Q: The target is a DUF2594 family protein from Flammeovirga, or possibly one domain of it.

Target sequence: MDENMIAMQFANAINTAESEAQIVQMMQGAFTMLQTMNLPEENIKDIAGKVSTFLETLEVEAGSQPEKNKAQAVKTLAELIG

Starting nanobody, numbered sequentially: EVQLVESGGGLVQPGGSLRLSCAASGVTSSDNPMGWFRQAPGKGREFVATHKTEGGIARTNYADSVKGRFTISRDNAGNSVYLQMNSLRAEDTAVYYCLFLERNLSQNLFFYEYWGQGTQVTVSS

Structure prediction before any mutation:
Amino acid sequence: MDENMIAMQFANAINTAESEAQIVQMMQGAFTMLQTMNLPEENIKDIAGKVSTFLETLEVEAGSQPEKNKAQAVKTLAELIG
Amino acid sequence: EVQLVESGGGLVQPGGSLRLSCAASGVTSSDNPMGWFRQAPGKGREFVATHKTEGGIARTNYADSVKGRFTISRDNAGNSVYLQMNSLRAEDTAVYYCLFLERNLSQNLFFYEYWGQGTQVTVSS
């Protein structure tokens, strides 16, 4: 899975999603799709680590919807992987 | 909105067979994955099988625990998916949920997930 593609698509989702609920919905579906690939757990954890690292570095405007979306993405990732 | 209706669950003896069906309404393309997950009492939901079409070619995948015993298939229109379950074991006892993953046309990474209400499969002597 291409790291640049993952980062670009997360950035787009965070910057354009209308609500935190939309972020949860989209990430749940992406995780479910990942589970259908029957990948080793190591691969899933590696992908999650790359996403987590990207989310930590993504700059968003304070008080904006993207800020709320980013915070939700971090929370949702932890719950999906946890 | 996609709606999914499962059928075919029931009670069967070990070594027996069942065939699950799932009919989807509102489906626009067989490129969208469909499949099955299951949930045993007190456990998390686990992947069983998926079917999707890529460039006119069917792609299927199975959890290791069911490989060789279960077969997923899909009708030509892509609106219905089936799970043929052979050589059933007690550990296959679960509620089986049909899944439809709708592609987000603006992004390839993200999907919207739709689930049926489930059908009970019980393998018991």

Every structure and every effect on binding described here comes from computation, not experiment.

The binder's Phe111, in CDR3, rests against the target's Gly29 and Met33. What does Phe111→Leu do?

A: It makes a far poorer predicted binder, with no reliable placement on the target. Glycine has no side chain, so it leaves a patch of helix that a flat ring may cover better than branched leucine can.

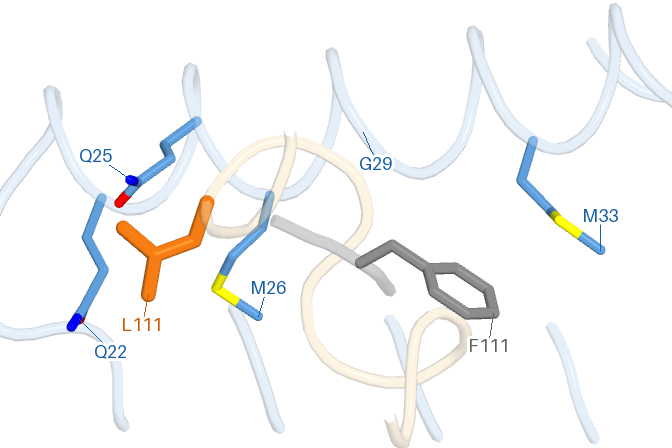
Phe111→Leu is laid onto the earlier pose near target Gly29 and Met33, with the old side chain gray, the new one orange and target residues blue. Dashes in these pictures mark polar contacts in a single prediction; the text counts only contacts that most of the models share.

Q: Thr50, in the binder's CDR2, touches target Thr36. What about Thr50→Ser?

A: Predicted binding is essentially unchanged. Serine keeps the contact and adds a hydrogen bond to that residue's backbone, while the binder's Asn61 and Asp64 lose hydrogen bonds to target Met37 and Asn38. The gains and losses may cancel. The starting design remains the incumbent, the best so far.

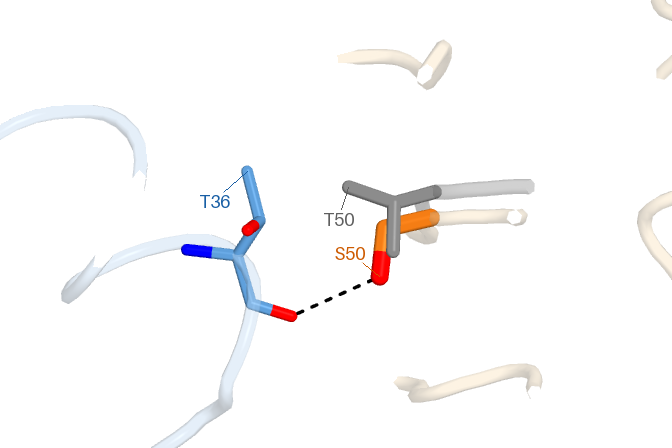
Thr50→Ser is shown beside target Thr36.

Q: The binder's CDR3 residue Leu101 lies against target Thr32 and Met33. How does Leu101→Glu fare?

A: Computed binding goes down sharply, and no dependable arrangement of the complex emerges. A charged group is costly to strip of water, and a methionine neighbor probably offers little in return.

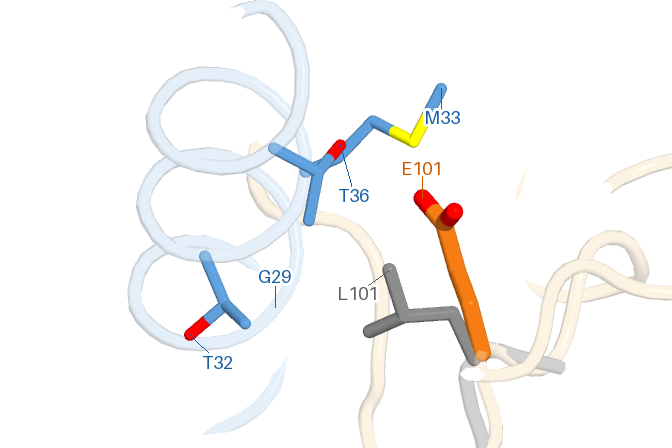
Leu101→Glu is overlaid on the earlier pose by target Gly29, Thr32, Met33 and Thr36.

Q: Back at the binder's Thr50, which touches target Thr36, what happens with Thr50→Leu?

A: This variant is predicted to bind more tightly and becomes the incumbent. Leucine reaches target Met33 as well as Thr36, while the binder's Lys52 loses its contact with Met33. The same Asn61 and Asp64 hydrogen bonds disappear as with serine, so the added nonpolar packing is the likely source of the gain.

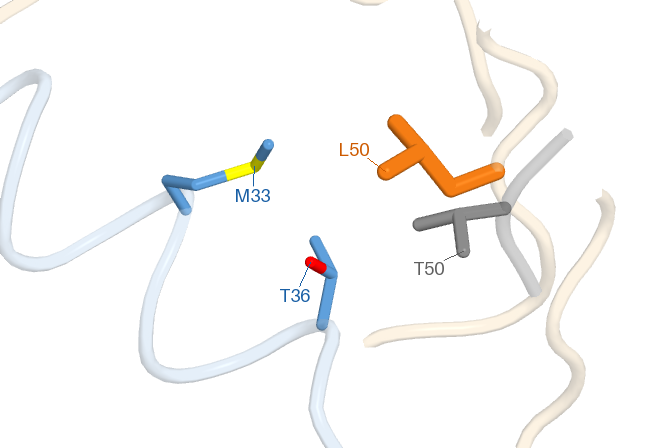
Thr50→Leu appears with target Met33 and Thr36.

Q: In this incumbent, Leu101 contacts target Met33. What is the effect of Leu101→Lys?

A: It is predicted to be very harmful, and the binder's position becomes uncertain. With both charges faring badly, the trouble is probably the replacement of a hydrophobic side chain by a charged one, whatever its sign.

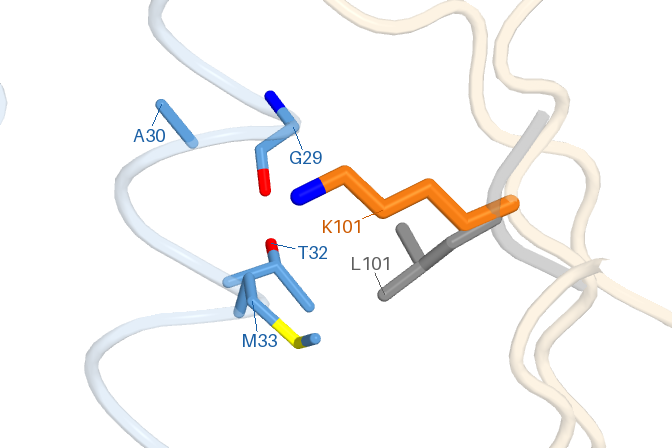
Leu101→Lys is superimposed on the earlier pose near target Gly29, Ala30, Thr32 and Met33.

Q: The binder's Leu50 spans target Met33 and Thr36. What comes of Leu50→His?

A: Predicted binding is greatly reduced. Histidine touches and hydrogen-bonds to target Thr36 but loses Met33, and a few contacts gained elsewhere do not compensate. Small polar residues were less costly here, so a bulky, rigid polar ring may simply fit badly. Leu50 stays.

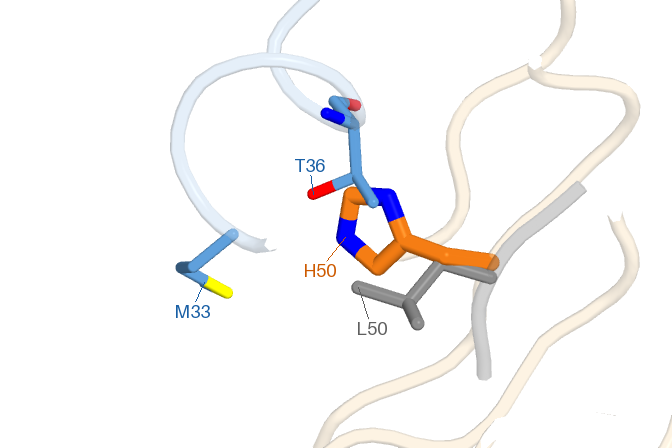
Leu50→His is drawn with target Met33 and Thr36.

Q: Tyr112, in the binder's CDR3, sits against target Gln25 and Met26. And Tyr112→His?

A: The mutation is predicted to be harmless, though no improvement, so tyrosine stays. Histidine keeps the contact with target Gln25 and gives up Met26, suggesting that this position can manage with a smaller, more polar ring.

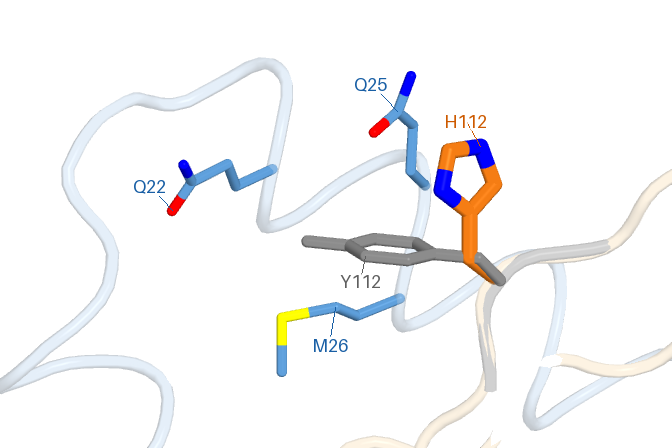
Tyr112→His is shown near target Gln22, Gln25 and Met26.

Q: The binder's Leu109, also in CDR3, touches target Met1, Ile6, Gln9 and Phe10, and its backbone hydrogen-bonds to Gln9. What does Leu109→Met change?

A: Computed binding holds about level, and leucine is retained. Methionine preserves all those interactions, with small shifts among its neighbors. A flexible hydrophobic chain of similar size seems to suit this largely nonpolar patch equally well.

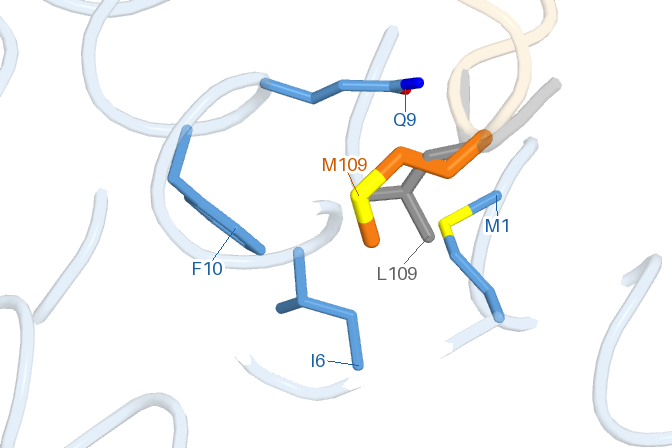
Leu109→Met is pictured among target Met1, Ile6, Gln9 and Phe10.

Q: Further along CDR3, Glu113 lies against target Gln28 and Gly29 and hydrogen-bonds to Thr32. How does Glu113→Gly turn out?

A: The variant is predicted to bind far more weakly, and its docking cannot be trusted. Glycine removes the side chain available for packing and hydrogen bonding, and it may also loosen the loop. This mutation cannot separate those effects.

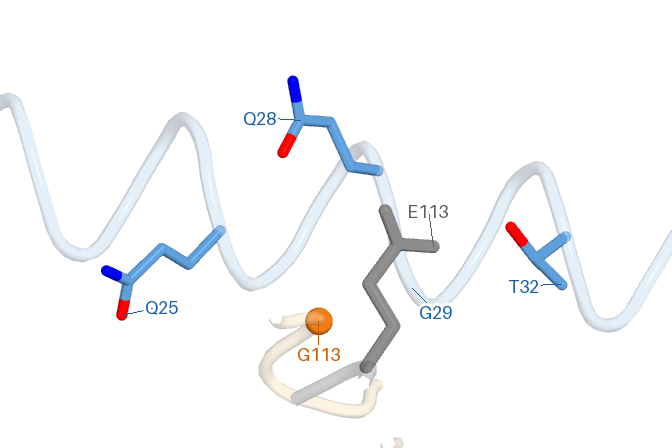
Glu113→Gly is shown with target Gln25, Gln28, Gly29 and Thr32.

Q: What if the binder's Phe111, over target Gly29 and Met33, undergoes Phe111→Gln?

A: Computed binding goes down steeply. Glutamine only grazes target Gln25, Met26, Gly29, Ala30 and Met33. A narrow polar chain is presumably a poor substitute for a broad ring on this surface.

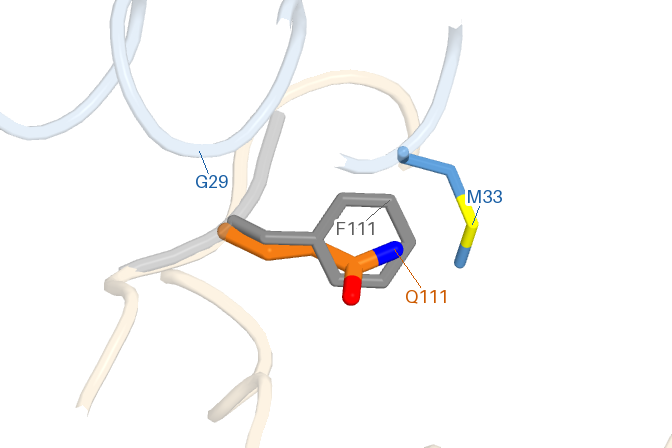
Phe111→Gln appears next to target Gly29 and Met33.

Q: Leu109 links the binder to target Met1, Ile6, Gln9 and Phe10, with a backbone hydrogen bond to Gln9. What about Leu109→Pro?

A: That is a poorer predicted binder. Proline touches only target Gln9, and the hydrogen bond is gone. Its short reach and its lack of a backbone NH could both contribute.

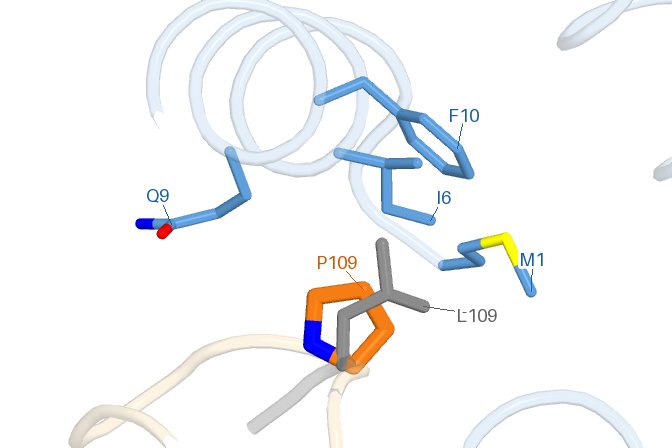
Leu109→Pro is drawn with target Met1, Ile6, Gln9 and Phe10.

Q: And Leu109→Tyr, starting from the same leucine and the same contacts?

A: Predicted binding is reduced. Tyrosine keeps the backbone hydrogen bond and the contacts with target Ile6 and Gln9, but picks up Met5 while losing Met1 and Phe10. The ring may be too large or stiff to settle toward Phe10 as leucine and methionine do.

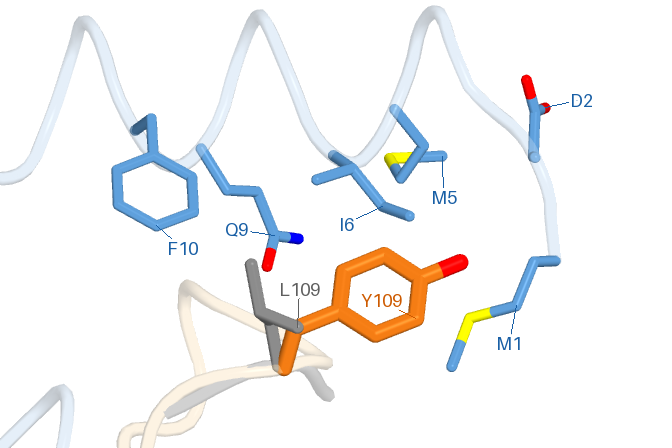
Leu109→Tyr is shown near target Met1, Asp2, Met5, Ile6, Gln9 and Phe10.

Q: The binder's Gln107, in CDR3, contacts target Gln9. What does Gln107→Leu bring?

A: Predicted binding is improved, and this variant, carrying Leu50 and Leu107, is the new incumbent. Leucine lies along target Gln9, Asn12 and Ala13. The binder's Asn108 also gains a backbone hydrogen bond to target Gln9, and Phe110 reaches target Ala30. Those two additions also accompanied tyrosine at 109, so leucine's own wider coverage of the helix is the likelier explanation.

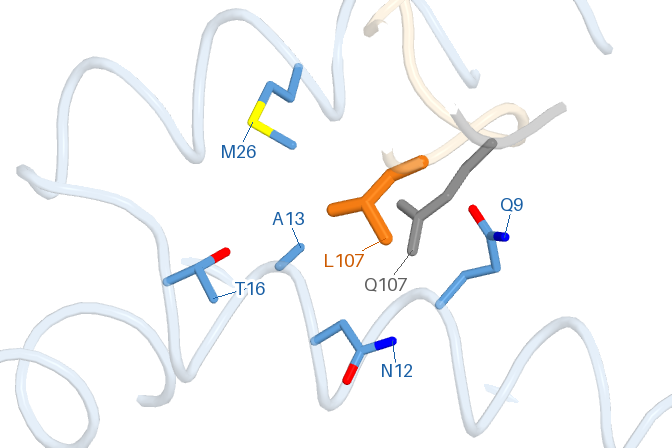
Gln107→Leu is pictured with target Gln9, Asn12, Ala13, Thr16 and Met26.

Q: The binder's Glu113 still touches target Gln28 and Gly29 and hydrogen-bonds to Thr32. What follows from Glu113→Gln?

A: Computed binding barely moves, so glutamate stays. Glutamine makes the same contacts, including the hydrogen bond. Taken with the glycine result, this suggests that the side chain's shape and hydrogen bonding matter more than its charge.

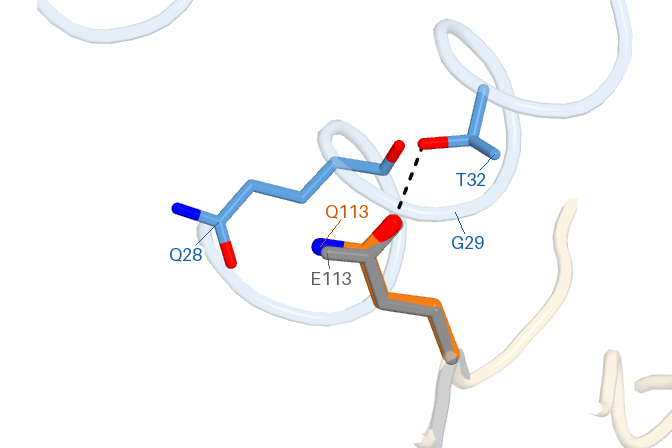
Glu113→Gln appears beside target Gln28, Gly29 and Thr32.

Q: With the binder's Phe111 on target Gly29 and Met33, how does Phe111→Tyr compare?

A: It is predicted to bind about as tightly, and the incumbent stands. Tyrosine keeps both contacts, supporting the idea that the aromatic ring is what counts. The added hydroxyl seems to be accommodated without benefit.

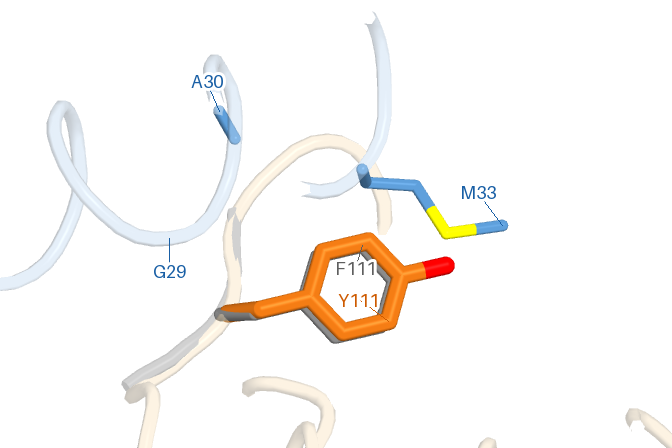
Phe111→Tyr is shown by target Gly29, Ala30 and Met33.

Q: Its CDR3 neighbor Phe110 contacts target Gln9, Phe10, Ala13, Met26 and Ala30. What happens with Phe110→Pro?

A: The variant is a much poorer predicted binder. Proline reaches only target Ala30, and the binder's Asn108 and Leu109 each lose a hydrogen bond to target Gln9. Phenylalanine bridges two helical stretches of the target, so the mutation probably removes an anchor while also distorting the loop.

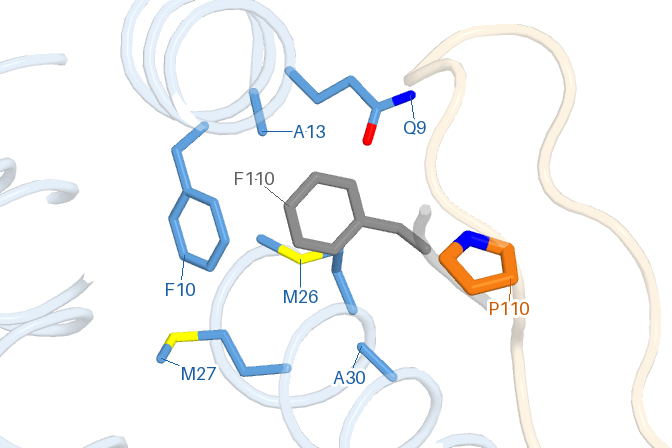
Phe110→Pro is drawn among target Gln9, Phe10, Ala13, Met26, Met27 and Ala30.

Q: Leu99, at the start of the binder's CDR3, touches target Thr32. What is the result of Leu99→Phe?

A: It is predicted to be harmful. The ring merely brushes target Thr32 and Thr36, and the binder's Leu50 loses its contact with target Met33. The extra bulk may disturb the surrounding packing without finding a snug place of its own.

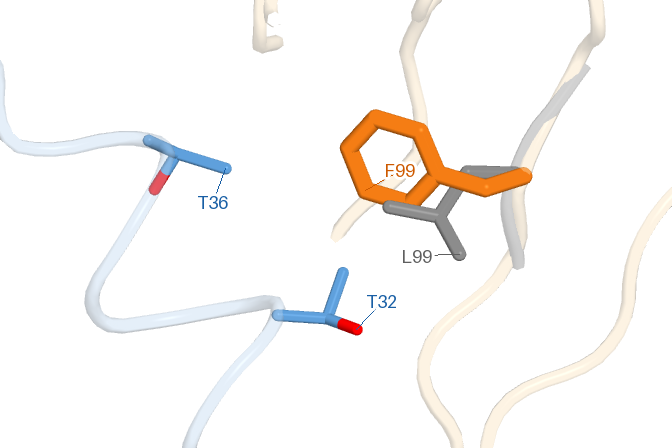
Leu99→Phe appears with target Thr32 and Thr36.

Q: Phe111 covers target Gly29 and Met33 in the incumbent too. What does Phe111→Leu do now that Leu50 and Leu107 are present?

A: Predicted binding is again greatly reduced. This time the complex can be modelled: leucine keeps target Met33 but loses Gly29, and the binder's Tyr112 loses a hydrogen bond to target Gln22. Hydrophobicity alone appears insufficient without the flat ring.

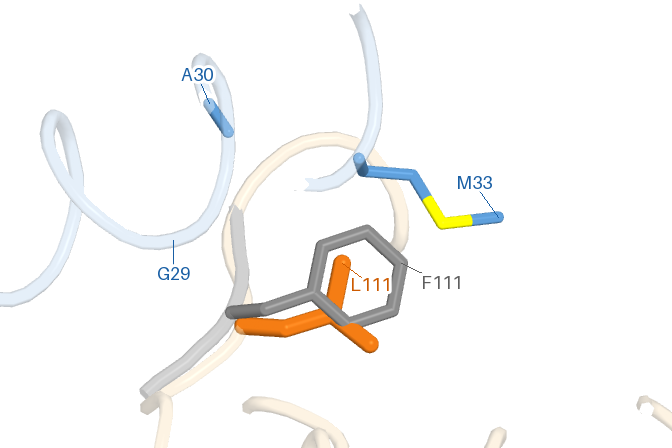
Phe111→Leu is shown near target Gly29, Ala30 and Met33.

Q: Which design comes out best overall?

A: The one carrying Thr50→Leu and Gln107→Leu. It is a far better predicted binder than the start, and its interface is modelled with confidence.

Final sequence: EVQLVESGGGLVQPGGSLRLSCAASGVTSSDNPMGWFRQAPGKGREFVALHKTEGGIARTNYADSVKGRFTISRDNAGNSVYLQMNSLRAEDTAVYYCLFLERNLSLNLFFYEYWGQGTQVTVSS

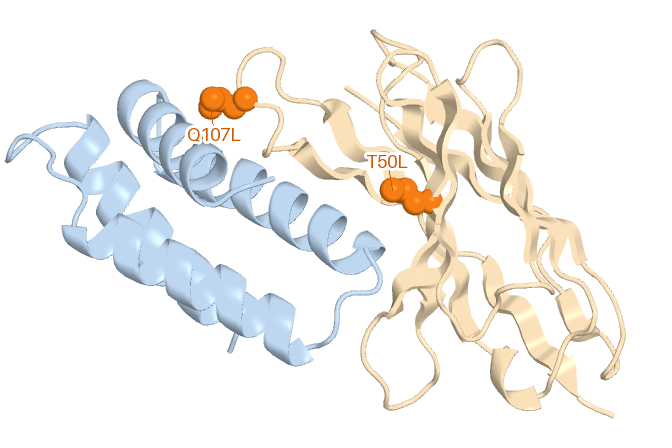
The whole final complex is shown with the target pale blue, the binder pale orange and the side chains that differ from the start as orange spheres.

Q: What does this target want from a binder?

A: The predictions favor close, mostly nonpolar coverage of its helices, largely by CDR3. At the center, binder Phe110 spans target Phe10, Ala13, Met26 and Ala30, while position 111 needs an aromatic ring, phenylalanine or tyrosine, over target Gly29 and Met33.

Around them, medium-sized hydrophobic side chains are favored: leucine at 50 and 101 against target Met33, at 99 against Thr32, and at 107 along Gln9, Asn12 and Ala13, with leucine or methionine at 109 beside Phe10. Position 113 takes glutamate or glutamine to hydrogen-bond with target Thr32, and 112 accepts tyrosine or histidine. The binder's framework residues Phe37, Phe47, Asn61, Tyr62 and Trp115 also meet the target between Thr32 and Asn38, but their importance is untested.

The predictions argue against charge at binder position 101, histidine at 50, larger aromatic replacements at 99 and 109, proline at 109 or 110, leucine or glutamine at 111, and glycine at 113. Both computed gains come from replacing a polar side chain with a leucine that touches more of the target.